A proline in a loop, just past the end of a β-strand, is the landmark of this site on a class I SAM-dependent methyltransferase from Pseudoramibacter. The design facing it is a 66-residue minibinder.

Target sequence: MLERMNDSHGPMTQWALSHLQFGEKDRVLDIGCGGGACIARLSTMVKDGTFVGIDYAKTSVEATRQFNQALIDAGKLEVIEASVSDMPFADDTFDKIVTVESYYFWPDFETDMQEVYRVLKPSGHFLLIAEVYDHVGLPQSVLDNIQAYEMRNLDLDGFIDVFEKTGFADIAIHVKPGERWIAVEGIKA

Starting binder: MIYSDLESLFELILFYVITGNKRHPKFKIYVADSPEAREEAEELIERFKKKYPDELSDVEFEIVED

Co-folded model of the target and the binder:
């Protein structure tokens, strides 16, 4: 299952991560690392980077470690079982933070975004990536699934409001015609 | 999907701009890597800004070829 989710999100993740300009030695956090595909892709983009993955689910942590064992062996990756609500990192730790298909299930999105802001360095970028967001044209089958799985489903205004209230500057919305994808980017001034 | 058309995407953006707040983010629109795709997107932006000047004059759009 986790490998299939990794495969189904590959094009979106590749598209979204291309929006960030990584420094050669960036320290990058992946929130909700799932099966580890995002981390693997990041490792090809940030040649001398270091990576941390967190996930609330022990099975996701173990899958990410197995998928990226070479990075762990090289001392480039640490994977931690943790909640976004109380991350085990100091203030201003990461150059970049990404989250892919995870925000739907964050316990308290507005409060959890304050934790993201806390651990992000000044001038650091946060990128939130989702396969779907709320708008007037969503198919009923998509809306039914969102309700059935109790997924958070923000519209554009909802993302912008939370990013701004959190304190992010230079908020950017990345969208691609023909896809329902969204990437929301903010900078910690 | 309703977002396969540039015009539908800009109508969605307009809706959220006029119902949202004073915080207008930058919108990055990713189009096919061709001069034709870029030109189509630029013309559409100009047409929408001309049609909705009060709503869109301060909204920043960037076309990215992908």
């Amino acid at each position: 299952m986790l490998e299939r989710m990794n495969d189904s999100h590959g094009p979106m993740t590749q598209w979204a991560l291309s929006h960030l300009q990584f420094g050669e030695k960036d320290r990058v956090l992946d929130i909700g690392c799932g099966g580890g595909a995002c981390i693997a892709r990041l490792s090809t983009m940030v040649k001398d980077g270091t990576f941390v993955g967190i996930d609330y689910a022990k099975t996701s942590v173990e899958a990410t470690r197995q998928f990226n064992q070479a990075l762990i062996d090289a001392g480039k990756l640490e994977v931690i079982e943790a909640s976004v609500s109380d991350m085990p990192f100091a203030d201003d730790t990461f150059d970049k933070i990404v989250t892919v298909e995870s925000y739907y299930f964050w316990p308290d999105f507005e409060t959890d975004m304050q934790e993201v802001y806390r651990v992000l360095k000044p001038s650091g970028h946060f990128l939130l990536i989702a396969e779907v967001y709320d708008h007037v044209g969503l198919p009923q089958s998509v809306l039914d699934n969102i309700q059935a799985y109790e997924m958070r489903n923000l519209d554009l205004d909802g993302f912008i409001d939370v990013f701004e209230k959190t304190g992010f500057a230079d908020i950017a919305i990345h969208v691609k015609p023909g896809e329902r994808w969204i990437a929301v980017e903010g900078i910690k001034a | 999907m309703i977002y396969s058309d540039l015009e539908s995407l800009f109508e969605l953006i307009l809706f959220y701009v006029i119902t949202g707040n004073k915080r207008h983010p930058k919108f990055k629109i990713y189009v096919a890597d061709s001069p034709e795709a870029r030109e189509e997107a630029e013309e559409l932006i100009e047409r929408f800004k001309k049609k909705y000047p009060d709503e869109l004059s301060d909204v920043e759009f960037e076309i990215v070829e992908d």

All structures and effects here are a model's predictions, untested by experiment.

That proline, the target's Pro177, meets the binder's Leu6, Leu9 and Ile29. The binder's first strand pairs with the target's backbone from Ile171 to Val175, while its first helix reaches the target's Tyr133, His135 and Leu156.

## Tyr30→Gln

What does Tyr30→Gln do in the binder's first strand? The tyrosine lies against the target's Trp15 and Lys176 and hydrogen-bonds to His19 and His174. Predicted affinity falls, and the variant is dropped. The model cannot place it reliably, perhaps because glutamine lacks the ring's broad packing surface.

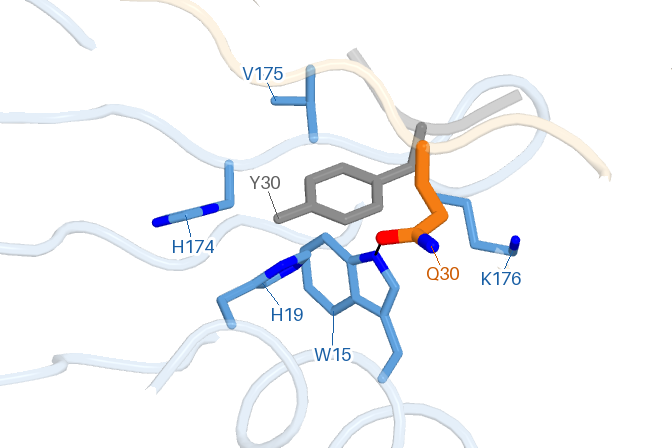
Tyr30→Gln, with the old side chain gray, the new one orange, and the target's Trp15, His19, His174, Val175 and Lys176 blue. Throughout, dashed lines are the polar contacts of just the one model drawn; some don't hold up in repeat predictions, and the text doesn't count them.

## Phe27→Leu

How does Phe27→Leu fare, where the binder's strand rests on the target's Ile173? By the model, this variant is less likely to bind than the starting design, which stays. No dependable pose emerges. In this sequence, the ring's bulk may help seat the strand.

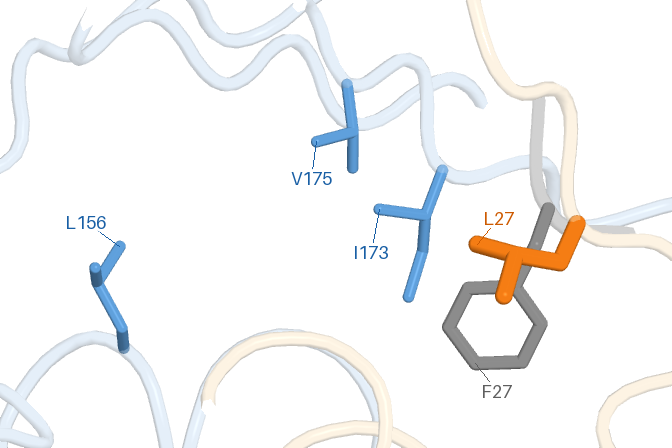
Phe27→Leu beside the target's Leu156, Ile173 and Val175.

## Lys28→Ile

What follows from Lys28→Ile? This strand lysine touches the target's His174 and makes backbone hydrogen bonds with Ile173 and Val175. The mutation is predicted to strengthen binding, giving the best design so far. Isoleucine keeps the same contacts, and its β-branched shape probably steadies the strand. Elsewhere, binder Asp5 gains the target's Pro177 and Gly178, while binder Ile2 and Tyr3 lose some packing.

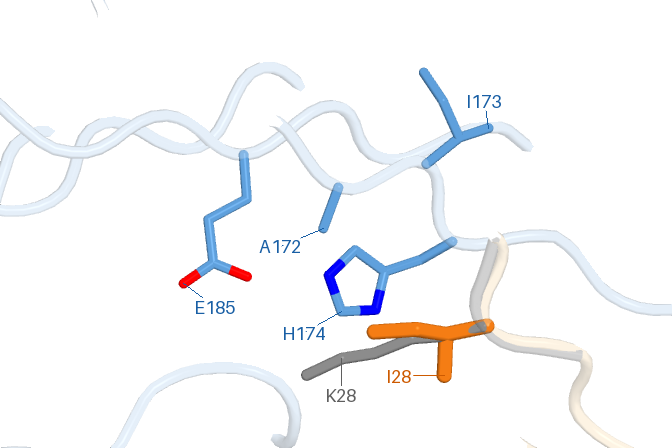
Lys28→Ile with the target's Ala172, Ile173, His174 and Glu185.

## Lys26→Glu

With Ile28 in place, what does the charge reversal Lys26→Glu bring? The lysine lies against the target's Ala172, its backbone paired with Ile171 and Ile173. Predicted affinity falls sharply, so lysine stays. The complex is too uncertain to read, but lysine's positive charge may suit a site bordered by the target's acidic Asp161 and Glu164.

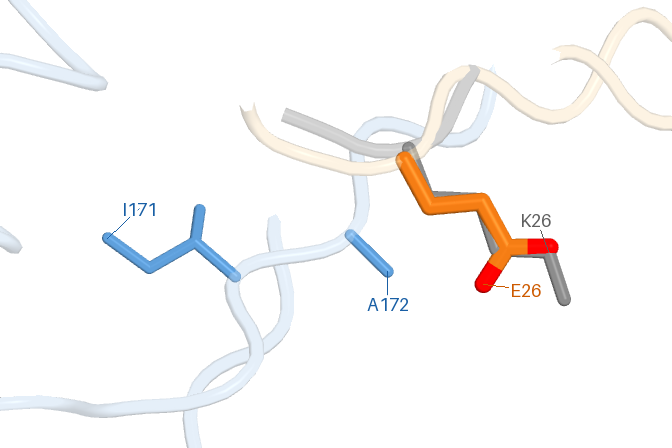
Lys26→Glu near the target's Ile171 and Ala172.

## Ile29→Pro and Leu44→Ala

What if Ile29→Pro comes with Leu44→Ala? The strand's Ile29 touches the target's Pro177, while Leu44, in the binder's second helix, has no lasting target contact. The predicted effect is strongly negative, and both are discarded. No clear binding arrangement remains. Proline could distort the strand and alanine could loosen the fold, but this variant cannot separate them.

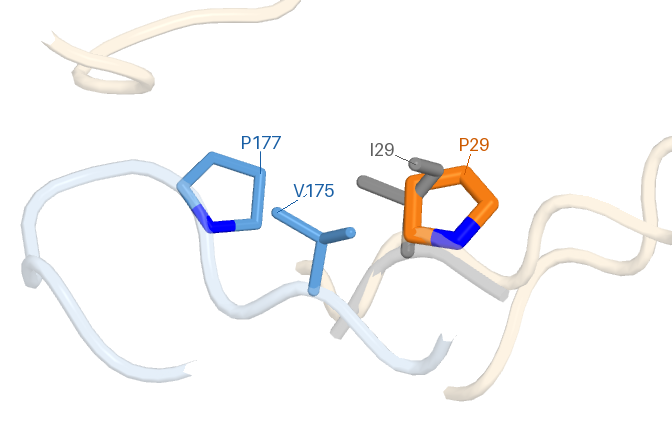
Ile29→Pro beside the target's Val175 and Pro177.

## Lys26→Met

How does an uncharged replacement, Lys26→Met, do next to the target's Ala172? The model makes this variant far less likely to bind, and it is set aside. Its placement is unresolved. Since methionine retains a long, flexible chain, the missing positive charge is a plausible cause, although lysine shows no salt bridge to the target.

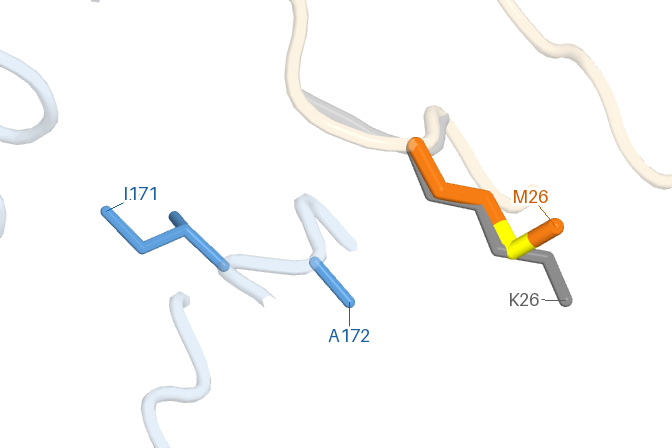
Lys26→Met with the target's Ile171 and Ala172.

## Ile29→Ala

What happens when Ile29→Ala alone shortens the side chain against the target's Pro177? It is predicted to weaken binding greatly, and isoleucine is retained. The model finds no convincing pose. A bulky, strand-favoring side chain may be needed both to meet the proline and to hold the strand's shape.

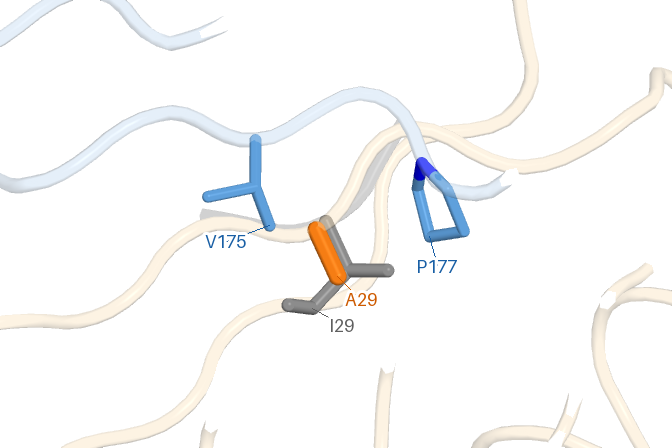
Ile29→Ala near the target's Val175 and Pro177.

## Asp5→Asn and Ile28→Asn

What comes of combining Asp5→Asn with Ile28→Asn? Asp5, in the binder's first helix, touches the target's Pro177 and Gly178, and Ile28 lies against its His174. Predicted affinity falls steeply, and neither is kept. New contacts cannot be assigned. Asparagine's weak preference for strands is a possible reason, though either mutation could contribute.

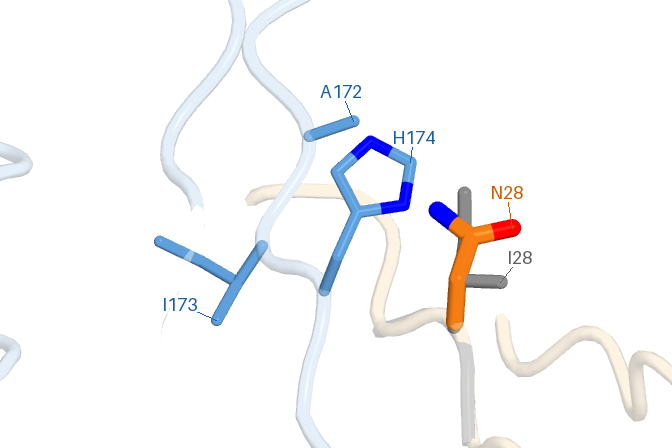
Ile28→Asn beside the target's Ala172, Ile173 and His174.

## Phe15→His and Pro25→Val

How do Phe15→His and Pro25→Val act together? Phe15, in the first helix, has no regular target partner, while the strand's Pro25 meets the target's Ile160, Ile171 and Ile173. The predicted effect is positive, and both join the best design so far. Valine retains Ile160 and Ile171, and His15 stays without a partner. Binder Tyr16 trades the target's Asp157 for His135. Valine may make a more regular strand, but the credit cannot be divided.

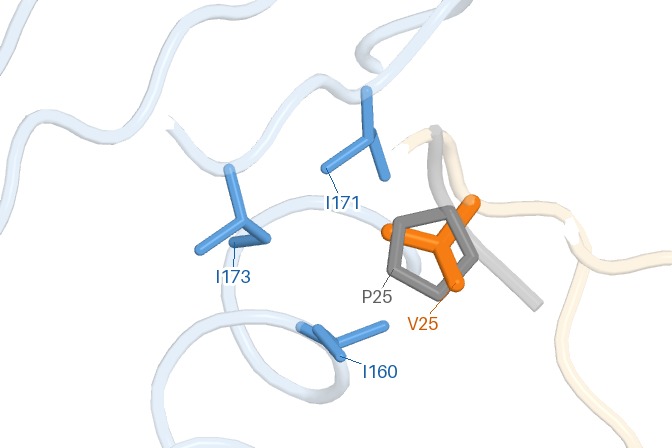
Pro25→Val among the target's Ile160, Ile171 and Ile173.

## Leu12→Phe

What does Leu12→Phe do where the first helix meets the target's Tyr133, His135 and Leu156? It is predicted to weaken binding and is not carried forward. The ring reaches the same residues, but binder Asp5 loses the target's Pro177 and Gly178, and binder Tyr16 loses His135. The extra bulk may displace the helix.

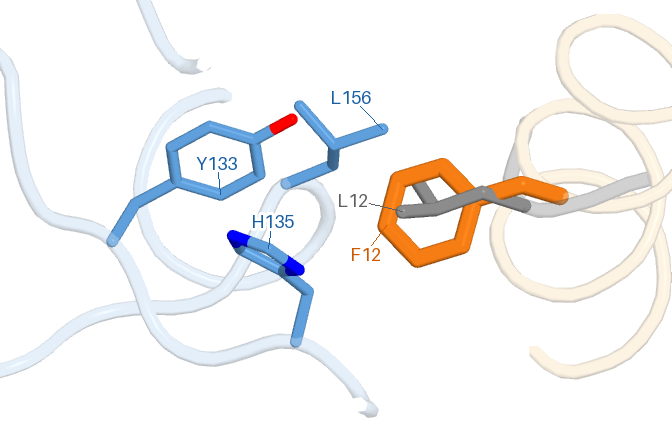
Leu12→Phe with the target's Tyr133, His135 and Leu156.

## Leu12→Ile

And Leu12→Ile, which reshapes the side chain facing those same target residues? Predicted affinity rises sharply, making this the best design so far. Isoleucine keeps the target's Tyr133 and His135 but gives up Leu156. Binder Tyr16 moves from the target's His135 to Asp157 and Ile160, and binder Arg23 adds packing against Glu164. Branching nearer the backbone may let the binder's helix settle closer to the target's.

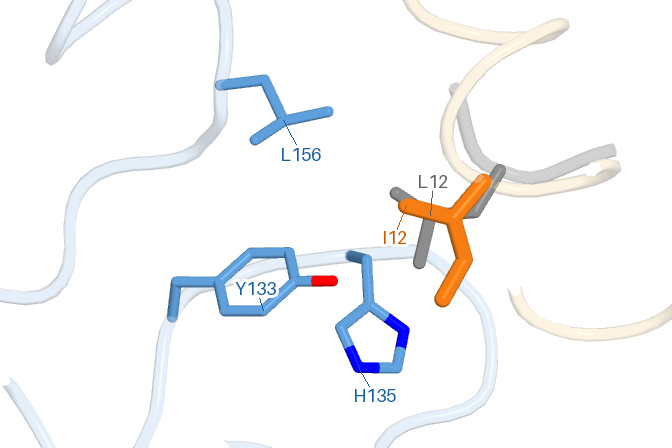
Leu12→Ile with the target's Tyr133, His135 and Leu156.

## Phe27→Leu in a new background

How does Phe27→Leu fare now, when the ring touches the target's Leu156 as well as Ile173? Predicted affinity is essentially unchanged, and phenylalanine stays. Leucine meets Ile173 and Val175. At the target's Pro177, binder Ser8 and Ile12 replace Asp5 and Leu6. The intervening mutations may let the interface absorb a change that the starting design cannot.

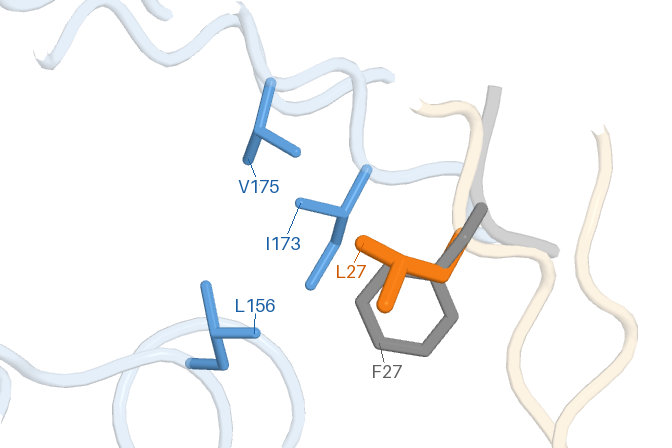
Phe27→Leu near the target's Leu156, Ile173 and Val175.

## Ile29→Ala in a new background

What does Ile29→Ala do in this design, where isoleucine still meets the target's Pro177? The variant is much less likely to bind, by the model, and is dropped. Alanine loses Pro177 and only grazes Val175. Binder Tyr16 and Arg23 also lose packing against the target's helix, suggesting that Ile29 helps position the whole binder.

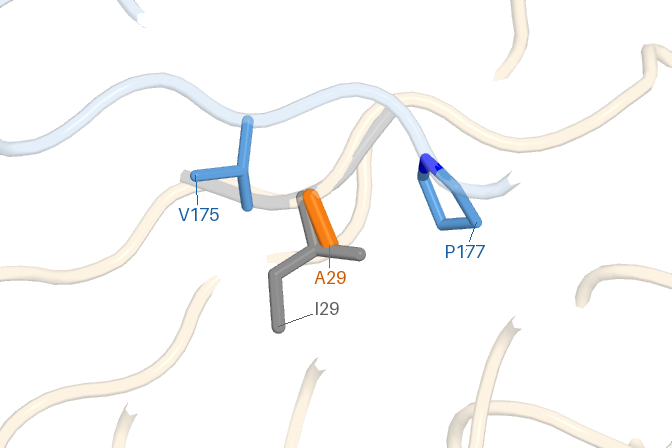
Ile29→Ala beside the target's Val175 and Pro177.

## Ile28→Thr

What if Ile28→Thr puts a hydroxyl on the side chain touching the target's His174? The predicted effect is negative, so isoleucine remains. Threonine preserves the backbone pairing and hydrogen-bonds to His174, but binder Tyr30 loses its own bond and packing there. The new bond seems to compete with a more useful interaction.

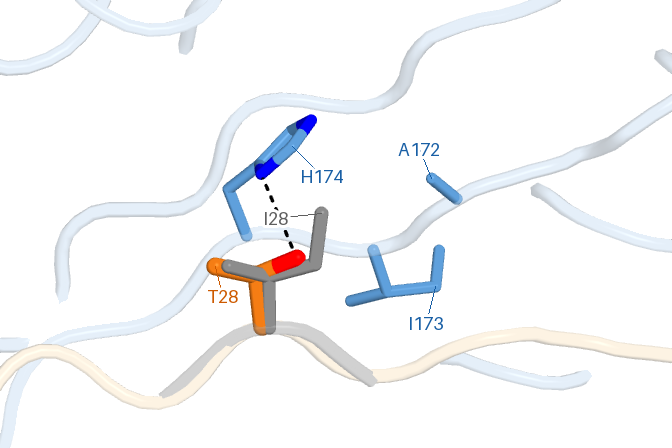
Ile28→Thr with the target's Ala172, Ile173 and His174.

## Tyr30→Leu

How does Tyr30→Leu affect the patch formed by the target's Trp15, His19, His174 and Lys176? Predicted affinity falls, and tyrosine is kept. Leucine holds Trp15, Lys176 and the backbone bond to Val175 but loses the histidines, and binder Asp66 loses its salt bridge to Lys176. Together with the glutamine variant, this suggests that the patch prefers a ring carrying a hydroxyl.

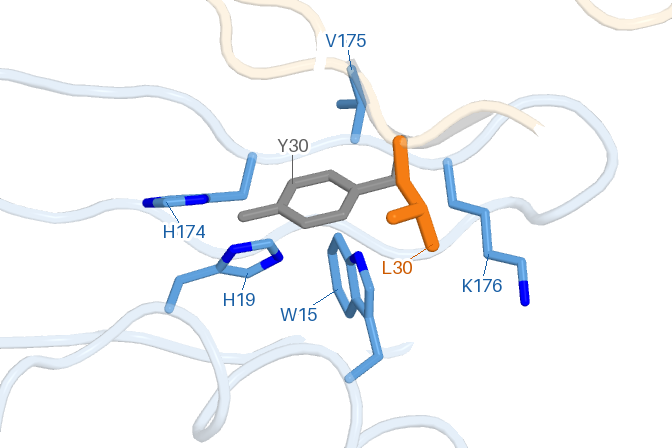
Tyr30→Leu among the target's Trp15, His19, His174, Val175 and Lys176.

## Thr19→Val and Val64→Ile

What about Thr19→Val in the binder's first helix with Val64→Ile in its second strand? Neither original residue consistently touches the target. The predicted effect is about neutral, and the pair is not adopted. Ile64 reaches the target's His19, while binder Val19 finds no steady partner. Binder Tyr16 exchanges the target's Asp157 and Ile160 for His135, Val136 and Asp155, so gains and losses may cancel.

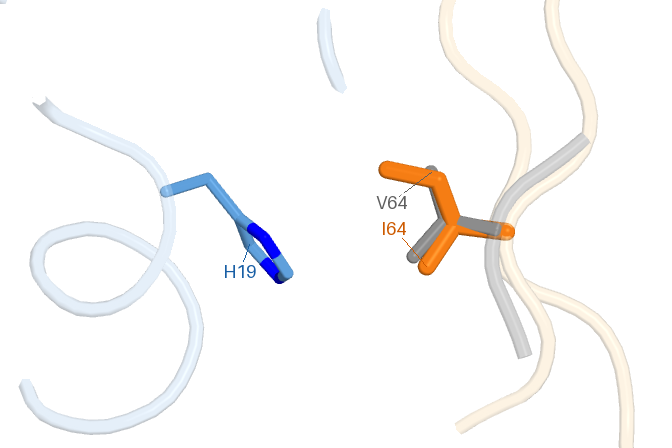
Val64→Ile beside the target's His19.

## What the target wants

Which design comes out best? It is the one carrying Leu12→Ile, Phe15→His, Pro25→Val and Lys28→Ile. Its interface is modelled with confidence, and its predicted binding is far better than at the start.

Final binder: MIYSDLESLFEIILHYVITGNKRHVKFIIYVADSPEAREEAEELIERFKKKYPDELSDVEFEIVED

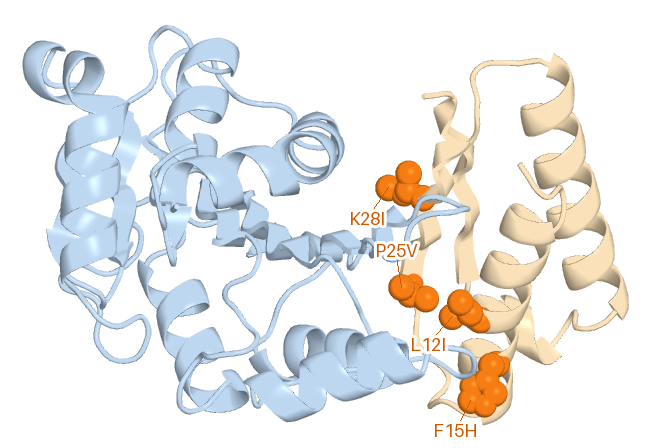
The whole final complex, with the target pale blue, the binder pale orange and the side chains that differ from the start as orange spheres.

The predictions favor a binder strand that pairs with the target's Ile171, Ile173 and Val175 through the backbone of positions 26, 28 and 30. Along it, they prefer lysine at 26, nonpolar β-branched isoleucine at 28, isoleucine at 29 against the target's Pro177, and tyrosine at 30 for its His19 and His174. Valine at 25 is supported only together with histidine at 15. Phenylalanine is the safer choice at 27, since tolerance of leucine depends on the background.

In the first helix, the model favors isoleucine at 12 against the target's Tyr133 and His135. That choice comes with binder Tyr16 lying along the target's helix and Arg23 forming salt bridges with its acidic residues, though neither position is varied here.

The predictions argue against shrinking position 29, replacing the positive charge at 26, placing a bulky ring at 12 or removing the ring at 30. They also discourage a polar side chain at 28, where a new hydrogen bond can cost a neighbor its own.